# Designing a minibinder for an LmrA/YxaF-like regulator domain

A lone tyrosine stands out at this site, among helices and loops bearing aliphatic side chains and several glutamates. The target is the C-terminal domain of an LmrA/YxaF-like transcriptional regulator from Bacillaceae, and the binder is a helical miniprotein of 80 residues. All structures here are computer models, and all binding effects are predicted from them, not measured.

Target sequence: MNQIIEVSGAPKGSIYYHFPGGKEEIAVEAVKHVGNEIKTMIKKELASSEDAAAAFRYHAEKIASYFDVPLSHENSGLHIGLIASETALTSEPIRQACQETYNEWQSLYKEKLLLSGFSEERSKELALLVSSMIEGAVMLSNTYGNGKPLRNIAEHFTYVFRVQ

Starting binder: MSEEEEDEFIRNMNKAELYNLLALILLRSPDAREAYEEVKRLYERVKEHPENPEHEELLEILEEYMEELEEAIEEEERRQ

Predicted complex (target, then binder):
Amino acid sequence: MNQIIEVSGAPKGSIYYHFPGGKEEIAVEAVKHVGNEIKTMIKKELASSEDAAAAFRYHAEKIASYFDVPLSHENSGLHIGLIASETALTSEPIRQACQETYNEWQSLYKEKLLLSGFSEERSKELALLVSSMIEGAVMLSNTYGNGKPLRNIAEHFTYVFRVQ
Amino acid sequence: MSEEEEDEFIRNMNKAELYNLLALILLRSPDAREAYEEVKRLYERVKEHPENPEHEELLEILEEYMEELEEAIEEEERRQ
Repeated sequence: MNQIIEVSGAPKGSIYYHFPGGKEEIAVEAVKHVGNEIKTMIKKELASSEDAAAAFRYHAEKIASYFDVPLSHENSGLHIGLIASETALTSEPIRQACQETYNEWQSLYKEKLLLSGFSEERSKELALLVSSMIEGAVMLSNTYGNGKPLRNIAEHFTYVFRVQ
Repeated sequence: MSEEEEDEFIRNMNKAELYNLLALILLRSPDAREAYEEVKRLYERVKEHPENPEHEELLEILEEYMEELEEAIEEEERRQ
């Protein structure tokens, strides 16, 4: 395994090699800009309703609409997971930028849930759950070429946010 | 992607989509020079579509990345 990688040369990307230093900082900045554009959209979309389930449904529906263009193979703000998975072993600064981005988005989810009456601890738990649901649905929507996975989770936020 | 499909995407591209593409270019290019060439190609395509509602801002972002990549090229090639 390691022998094959070394024979085929370096850098190889994801294994034991660091991301080229010259462009690393630029990549970190690009990840942060993607995160900030999405953060702005999250704030706006979650403000659409005082009811948490309705707000998150609207948010998921807006993400799903990016897949209504059948020839697009790009979803503008939802590739952070791809970036994180590809850079996890090759650039700690990029991994940290992705992690910080997810934490910022989850803070907005948590804040909405707090305003909707959930406890601090429950809001934190639900924010992670929502983040996992949305990121998973984005990955499936991108793979399937349509927004059905996102619309599916949107229909279920009423049940997710029931007191459990 | 066909040329017609690519033109449609560029015509409607927003800032978030541009930053996502820039991140992917930077991640997957082997070095700053290849990243620069990809960004420059994207820049020329955006120039061809002044009807894009964010046209000037997209060009400004691309120019900033090209300038930073020029510095990164010098750094990476100096180390070689």

Every change is in the binder, and each mutant is built from, and compared with, the best design so far.

## 1. What do the two tyrosines of E5Y+E17Y do?

The binder's Glu5 rests against target Leu71, and its Glu17 against target Ser76. With both replaced, predicted binding is weaker. The first ring meets target Pro70 and the second meets target Tyr66 and Gly77, while binder Leu24 reaches target Leu82 and Ile83. These added contacts do not explain the decline, and the starting design stays.

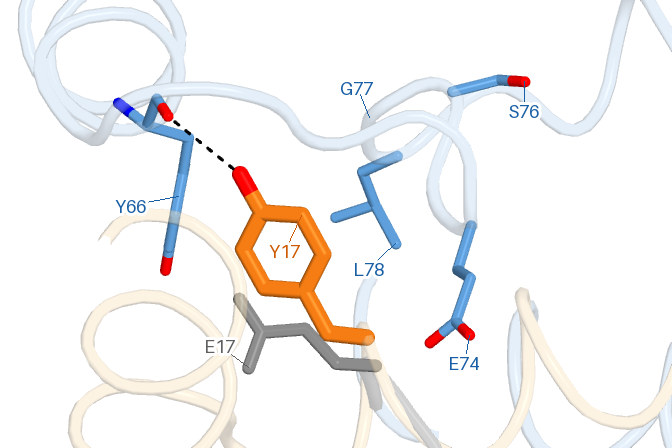
E17Y beside target Tyr66, Ser76 and Gly77, with the old side chain gray, the new one orange and target residues blue. Each close-up shows one of several predicted models, with close polar atoms joined by dashes; the text counts only contacts that most of the models share.

## 2. How does L26K+L69V fare?

Binder Leu26 lies against target Lys23, Ile26 and Ala27, and its backbone hydrogen-bonds to that lysine. Binder Leu69 also touches target Ile26. Computed binding goes down sharply, and no reliable docking emerges. Adding a positive charge near the target's lysine while shortening the other leucine probably disrupts a shared hydrophobic patch.

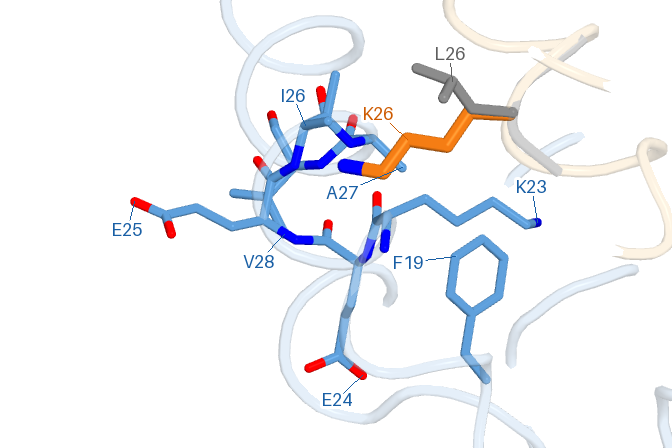
L26K, laid onto the earlier design's pose, near target Lys23, Ile26 and Ala27.

## 3. What follows from N14H+L22N?

Binder Asn14 only grazes target Tyr66, and binder Leu22 has no lasting contact with the target. The mutant is predicted to bind much worse. Its His14 leans on target Tyr66 and hydrogen-bonds to it, but the binder sits in a different pose, with its Asn22 brushing target Pro11. The leucine may have supported the binder's own fold.

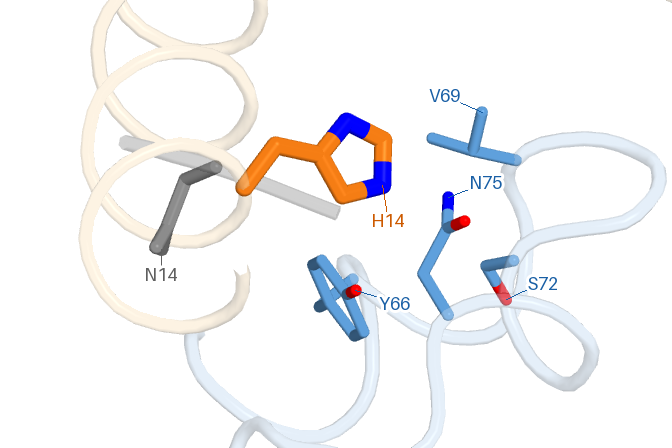
N14H near target Tyr66, Val69 and Asn75, with the old binder laid onto the new pose.

## 4. What happens with L26P+S29N?

Binder Leu26 and Ser29 both make backbone hydrogen bonds to target Lys23, and the leucine also covers target Ile26 and Ala27. The predicted effect is strongly negative, with no dependable placement of the binder. Proline lacks an amide hydrogen and tends to distort helices, so it could disturb this backbone arrangement, though the asparagine may contribute.

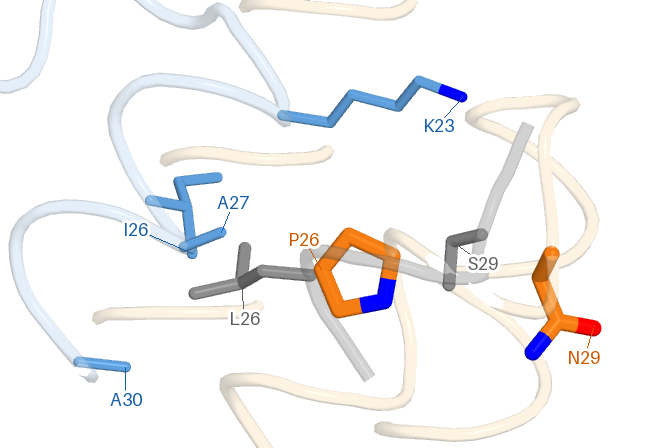
L26P+S29N near target Lys23, Ile26 and Ala27.

## 5. How does the interface respond to L27Q+R28Y?

Binder Leu27 sits against target Ile83, Glu86 and Thr87, and binder Arg28 forms a salt bridge with that glutamate. Computed binding goes down. The new glutamine only skims target Lys23, Thr87, Thr90 and Ile94, while the tyrosine touches and hydrogen-bonds to target Glu86. Looser hydrophobic packing, the lost charge pair or both could be responsible.

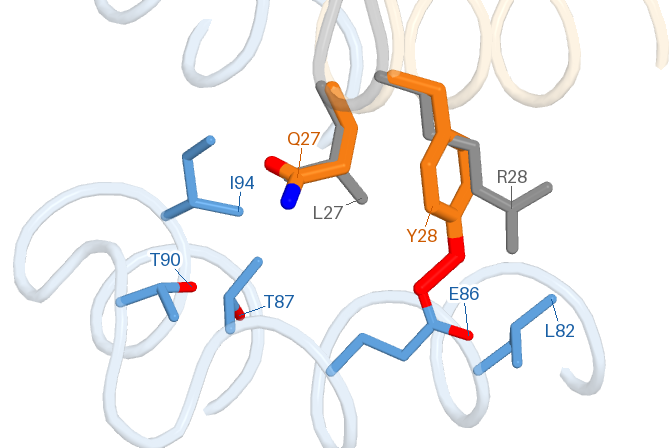
L27Q+R28Y near target Glu86, Thr87 and Ile94, with the old binder laid onto the new pose.

## 6. What comes of N12H+S29T?

Binder Asn12 has no consistent partner on the target, while binder Ser29 hydrogen-bonds through its backbone to target Lys23. Predicted binding is stronger, and this mutant becomes the best design so far. The threonine keeps that bond, and the histidine finds no regular partner. Elsewhere, binder Asn14 gains a hydrogen bond to target Tyr66 and binder Glu17 settles against the ring. The benefit may therefore be indirect, and neither change can take sole credit.

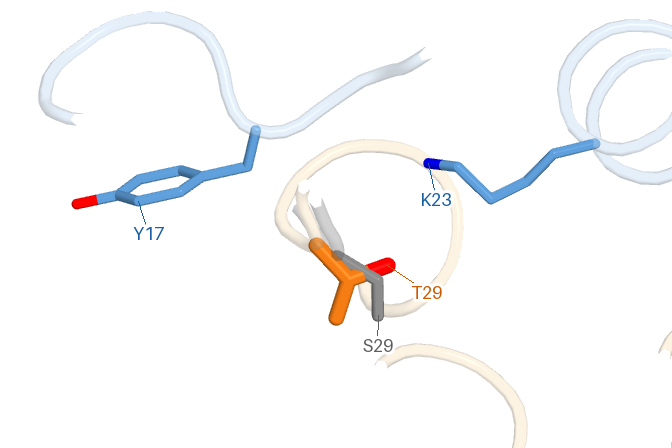
S29T beside target Tyr17 and Lys23.

## 7. What is the effect of N20G+Y65F?

Binder Asn20 hydrogen-bonds to the backbone of target Gly77 and touches target Leu78. Binder Tyr65 lies on target Ile26 and Ala30. The pair is predicted to bind better, and both changes are carried forward.

The glycine makes only faint contact with target Val34 and Gly77, while the phenylalanine keeps the tyrosine's partners and adds target Glu29. Binder Met1, Glu5 and Leu21 gain contacts with target Leu71, Pro70 and Asn75, respectively. Removing a side chain may let the helix settle, or the less polar ring may suit the aliphatic surface.

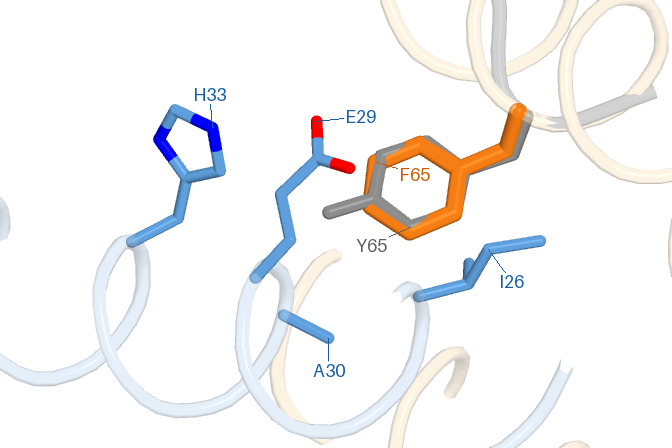
Y65F beside target Ile26, Glu29, Ala30 and His33.

## 8. Where does E17Q+L21T lead?

Binder Glu17 rests on target Tyr66, and binder Leu21 on target Asn75. Predicted binding is essentially unchanged, so the mutant is not kept. Glutamine, much like glutamate in shape, holds the tyrosine contact. The threonine loses touch with the target, and binder Phe9 leaves target Ser72. Those contacts may matter little, or the two changes may offset each other.

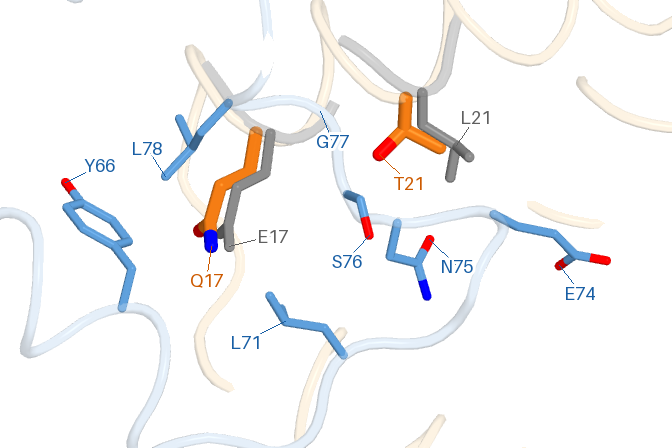
E17Q+L21T near target Tyr66 and Asn75.

## 9. What does E6I+K15P do?

Binder Glu6 just brushes target Leu71, whereas binder Lys15 lies against target Glu37 in a salt bridge. Here the predicted effect is negative. The isoleucine remains marginal, and the proline hardly reaches target Glu37, which now has binder Glu57 nearby. Binder Glu5 and Glu8 also lose their hold around target Pro70 and Leu71. Trading an attractive charge pair for a repulsive one is a plausible cause.

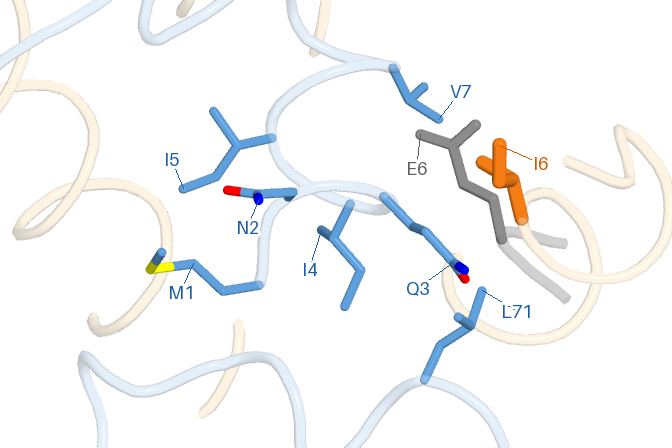
E6I with target Leu71 and the target's N-terminal residues.

## 10. How does Y19Q+I25V turn out?

Binder Tyr19 spreads across target His33, Val34 and Glu37, while binder Ile25 has no persistent target contact. Predicted binding is far weaker, and the model finds no convincing pose. Glutamine probably cannot replace the ring's broad surface, although the smaller valine might also loosen the binder's own packing.

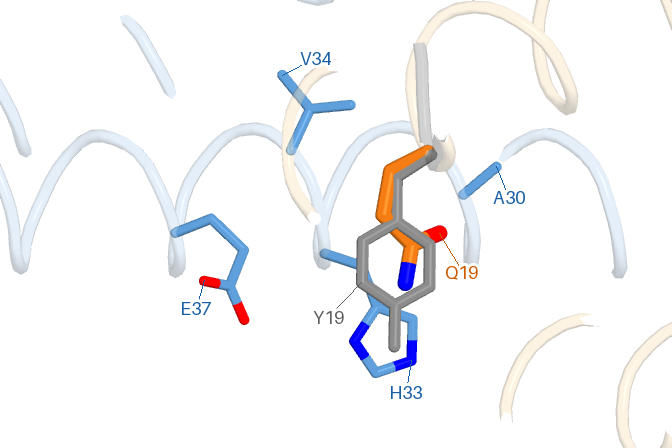
Y19Q, laid onto the earlier design's pose, near target His33, Val34 and Glu37.

## 11. What happens with K15N+A23M?

Binder Lys15 is salt-bridged to target Glu37, and binder Ala23 lightly touches target Ala30, Val31 and Ile83. Computed binding goes down steeply. The asparagine still touches the glutamate but cannot pair with its charge. The methionine presses on the alanine's neighbours plus target Val34 and Ile80, while binder Glu8 leaves target Pro70 and binder Phe65 leaves target Glu29. The longer side chain may wedge the partners apart, compounding the lost salt bridge.

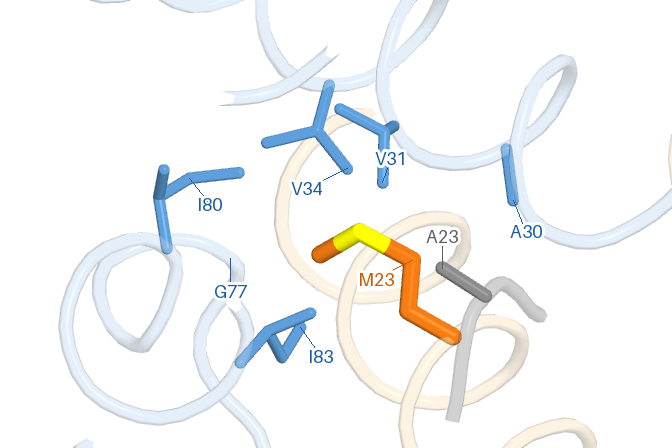
A23M among target Ala30, Val31, Val34, Ile80 and Ile83.

## 12. What results from E17A+Y19F?

Binder Glu17 contacts target Tyr66, and binder Tyr19 covers target His33, Val34 and Glu37. This combination is predicted to bind far worse. The phenylalanine keeps the same partners, but the alanine meets target Leu78 instead of Tyr66. The pose shifts, and contacts with target Pro70, Ser72 and Asn75 disappear. Either the long side chain at binder position 17 or the hydroxyl at 19 may help hold the orientation.

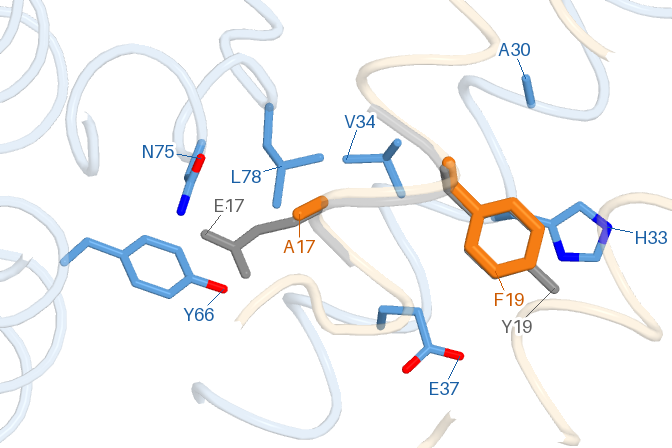
E17A+Y19F near target His33, Val34, Glu37, Tyr66 and Leu78.

## 13. How does F9Y+A23M compare?

Binder Phe9 nestles against target Leu71, Ser72 and Asn75, and binder Ala23 skims target Ala30, Val31 and Ile83. Predicted binding is much weaker. The methionine contacts those residues plus target Ala27 and Ile94, but the new tyrosine has no stable partner, and binder Glu5 and Glu8 let go of the target's loop. Both mutants carrying A23M fall heavily, which suggests crowding, though neither tests it alone.

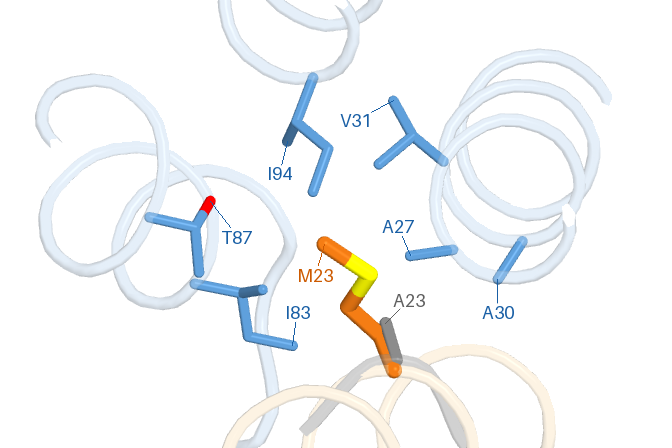
A23M among target Ala27, Ala30, Val31, Ile83 and Ile94.

## 14. What does E3L+L69D bring?

Binder Glu3 makes no regular contact, while binder Leu69 leans on target Ile26. The predicted effect is large and negative, leaving no trustworthy pose. Aspartate is short and charged, a poor match for isoleucine. Together with mutant 2, this suggests that binder position 69 needs leucine's reach and hydrophobicity.

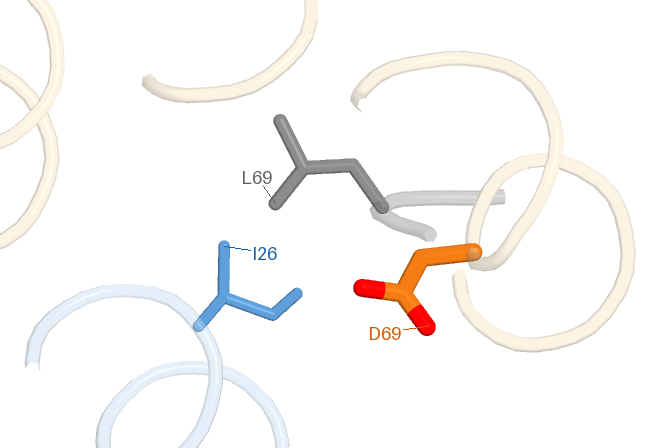
L69D, laid onto the earlier design's pose, beside target Ile26.

## 15. What do the charge reversals in E3R+E6R do?

Binder Glu3 stays clear of the target, and binder Glu6 only grazes target Leu71. Computed binding holds about level, and the best design so far stays. Each arginine is as uninvolved as the glutamate it replaces, so these positions probably face mostly solvent.

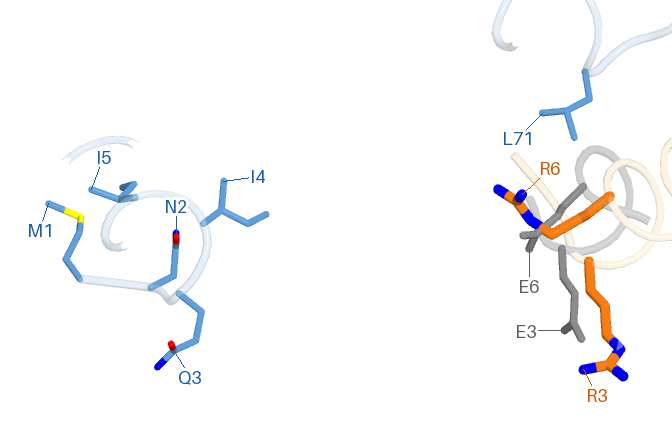
E3R+E6R with target Leu71 and the target's N-terminal residues.

## 16. What comes of E5I+E68K?

Binder Glu5 touches target Pro70 and Leu71. Binder Glu68 rests on target Ile26, close to the like charge of target Glu29. The mutant is predicted to bind about equally well and is set aside. The lysine keeps the Ile26 contact and forms a salt bridge with target Glu29, but binder Phe65 loses that glutamate, and the new isoleucine retains only target Leu71. The gains and losses may cancel.

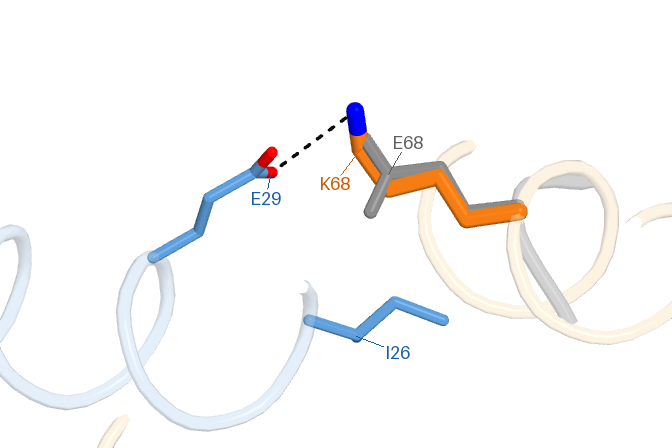
E68K beside target Ile26 and Glu29.

## 17. How does E17Q+L27I fare?

Binder Glu17 lies on target Tyr66, and binder Leu27 now touches target Phe19 and Thr87. Computed binding goes up, and both changes are kept. The glutamine preserves the tyrosine contact, while the isoleucine fits against target Ile83, Glu86 and Thr87; binder Phe9 loses target Ser72. Since mutant 8 also carries E17Q and shows no net gain, the isoleucine's branched shape is the likelier source, but it is never tested alone.

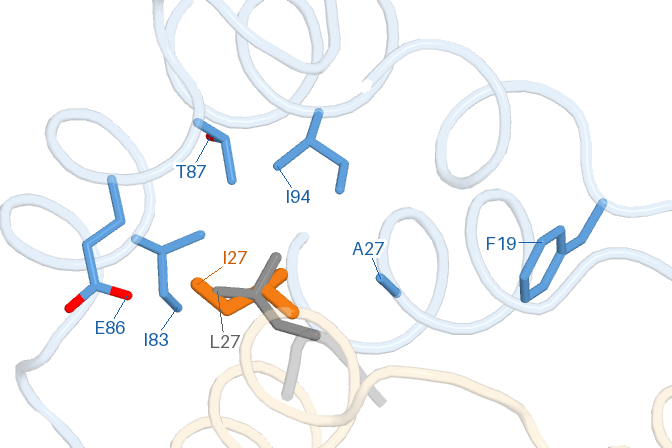
L27I among target Phe19, Ile83, Glu86 and Thr87.

## Which design comes out best?

Mutant 17 does, carrying N12H+E17Q+N20G+L27I+S29T+Y65F. It is predicted to bind far better than the starting design, with a confidently modelled interface.

Final binder: MSEEEEDEFIRHMNKAQLYGLLALILIRTPDAREAYEEVKRLYERVKEHPENPEHEELLEILEEFMEELEEAIEEEERRQ

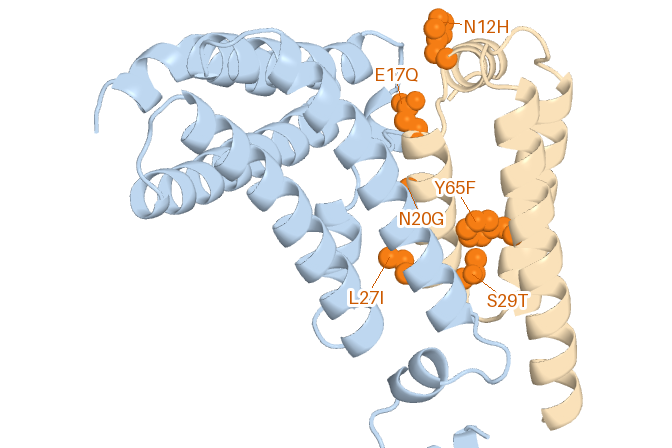
The final complex, with the target pale blue, the binder pale orange and side chains that differ from the start as orange spheres.

## What does this target want from a binder?

Because the changes come in pairs, preferences at single positions are inferences. The predictions favor hydrophobic cover around target Ile26, supplied by binder Leu26, Phe65 and Leu69, with the backbones of binder Leu26 and Thr29 hydrogen-bonding to target Lys23. They favor isoleucine at binder position 27, against target Ile83 and Thr87, and tyrosine at 19, across target His33 and Val34.

Among polar contacts, they favor binder Lys15 and Arg28 paired with target Glu37 and Glu86, and binder Asn14 and Gln17 beside target Tyr66. Small residues appear to suit binder positions 20 and 23, while 3 and 6 tolerate either charge.

The predictions argue against charges or proline in the leucine patch, giving up either salt bridge, and methionine at binder position 23, where extra contacts accompany much weaker computed binding.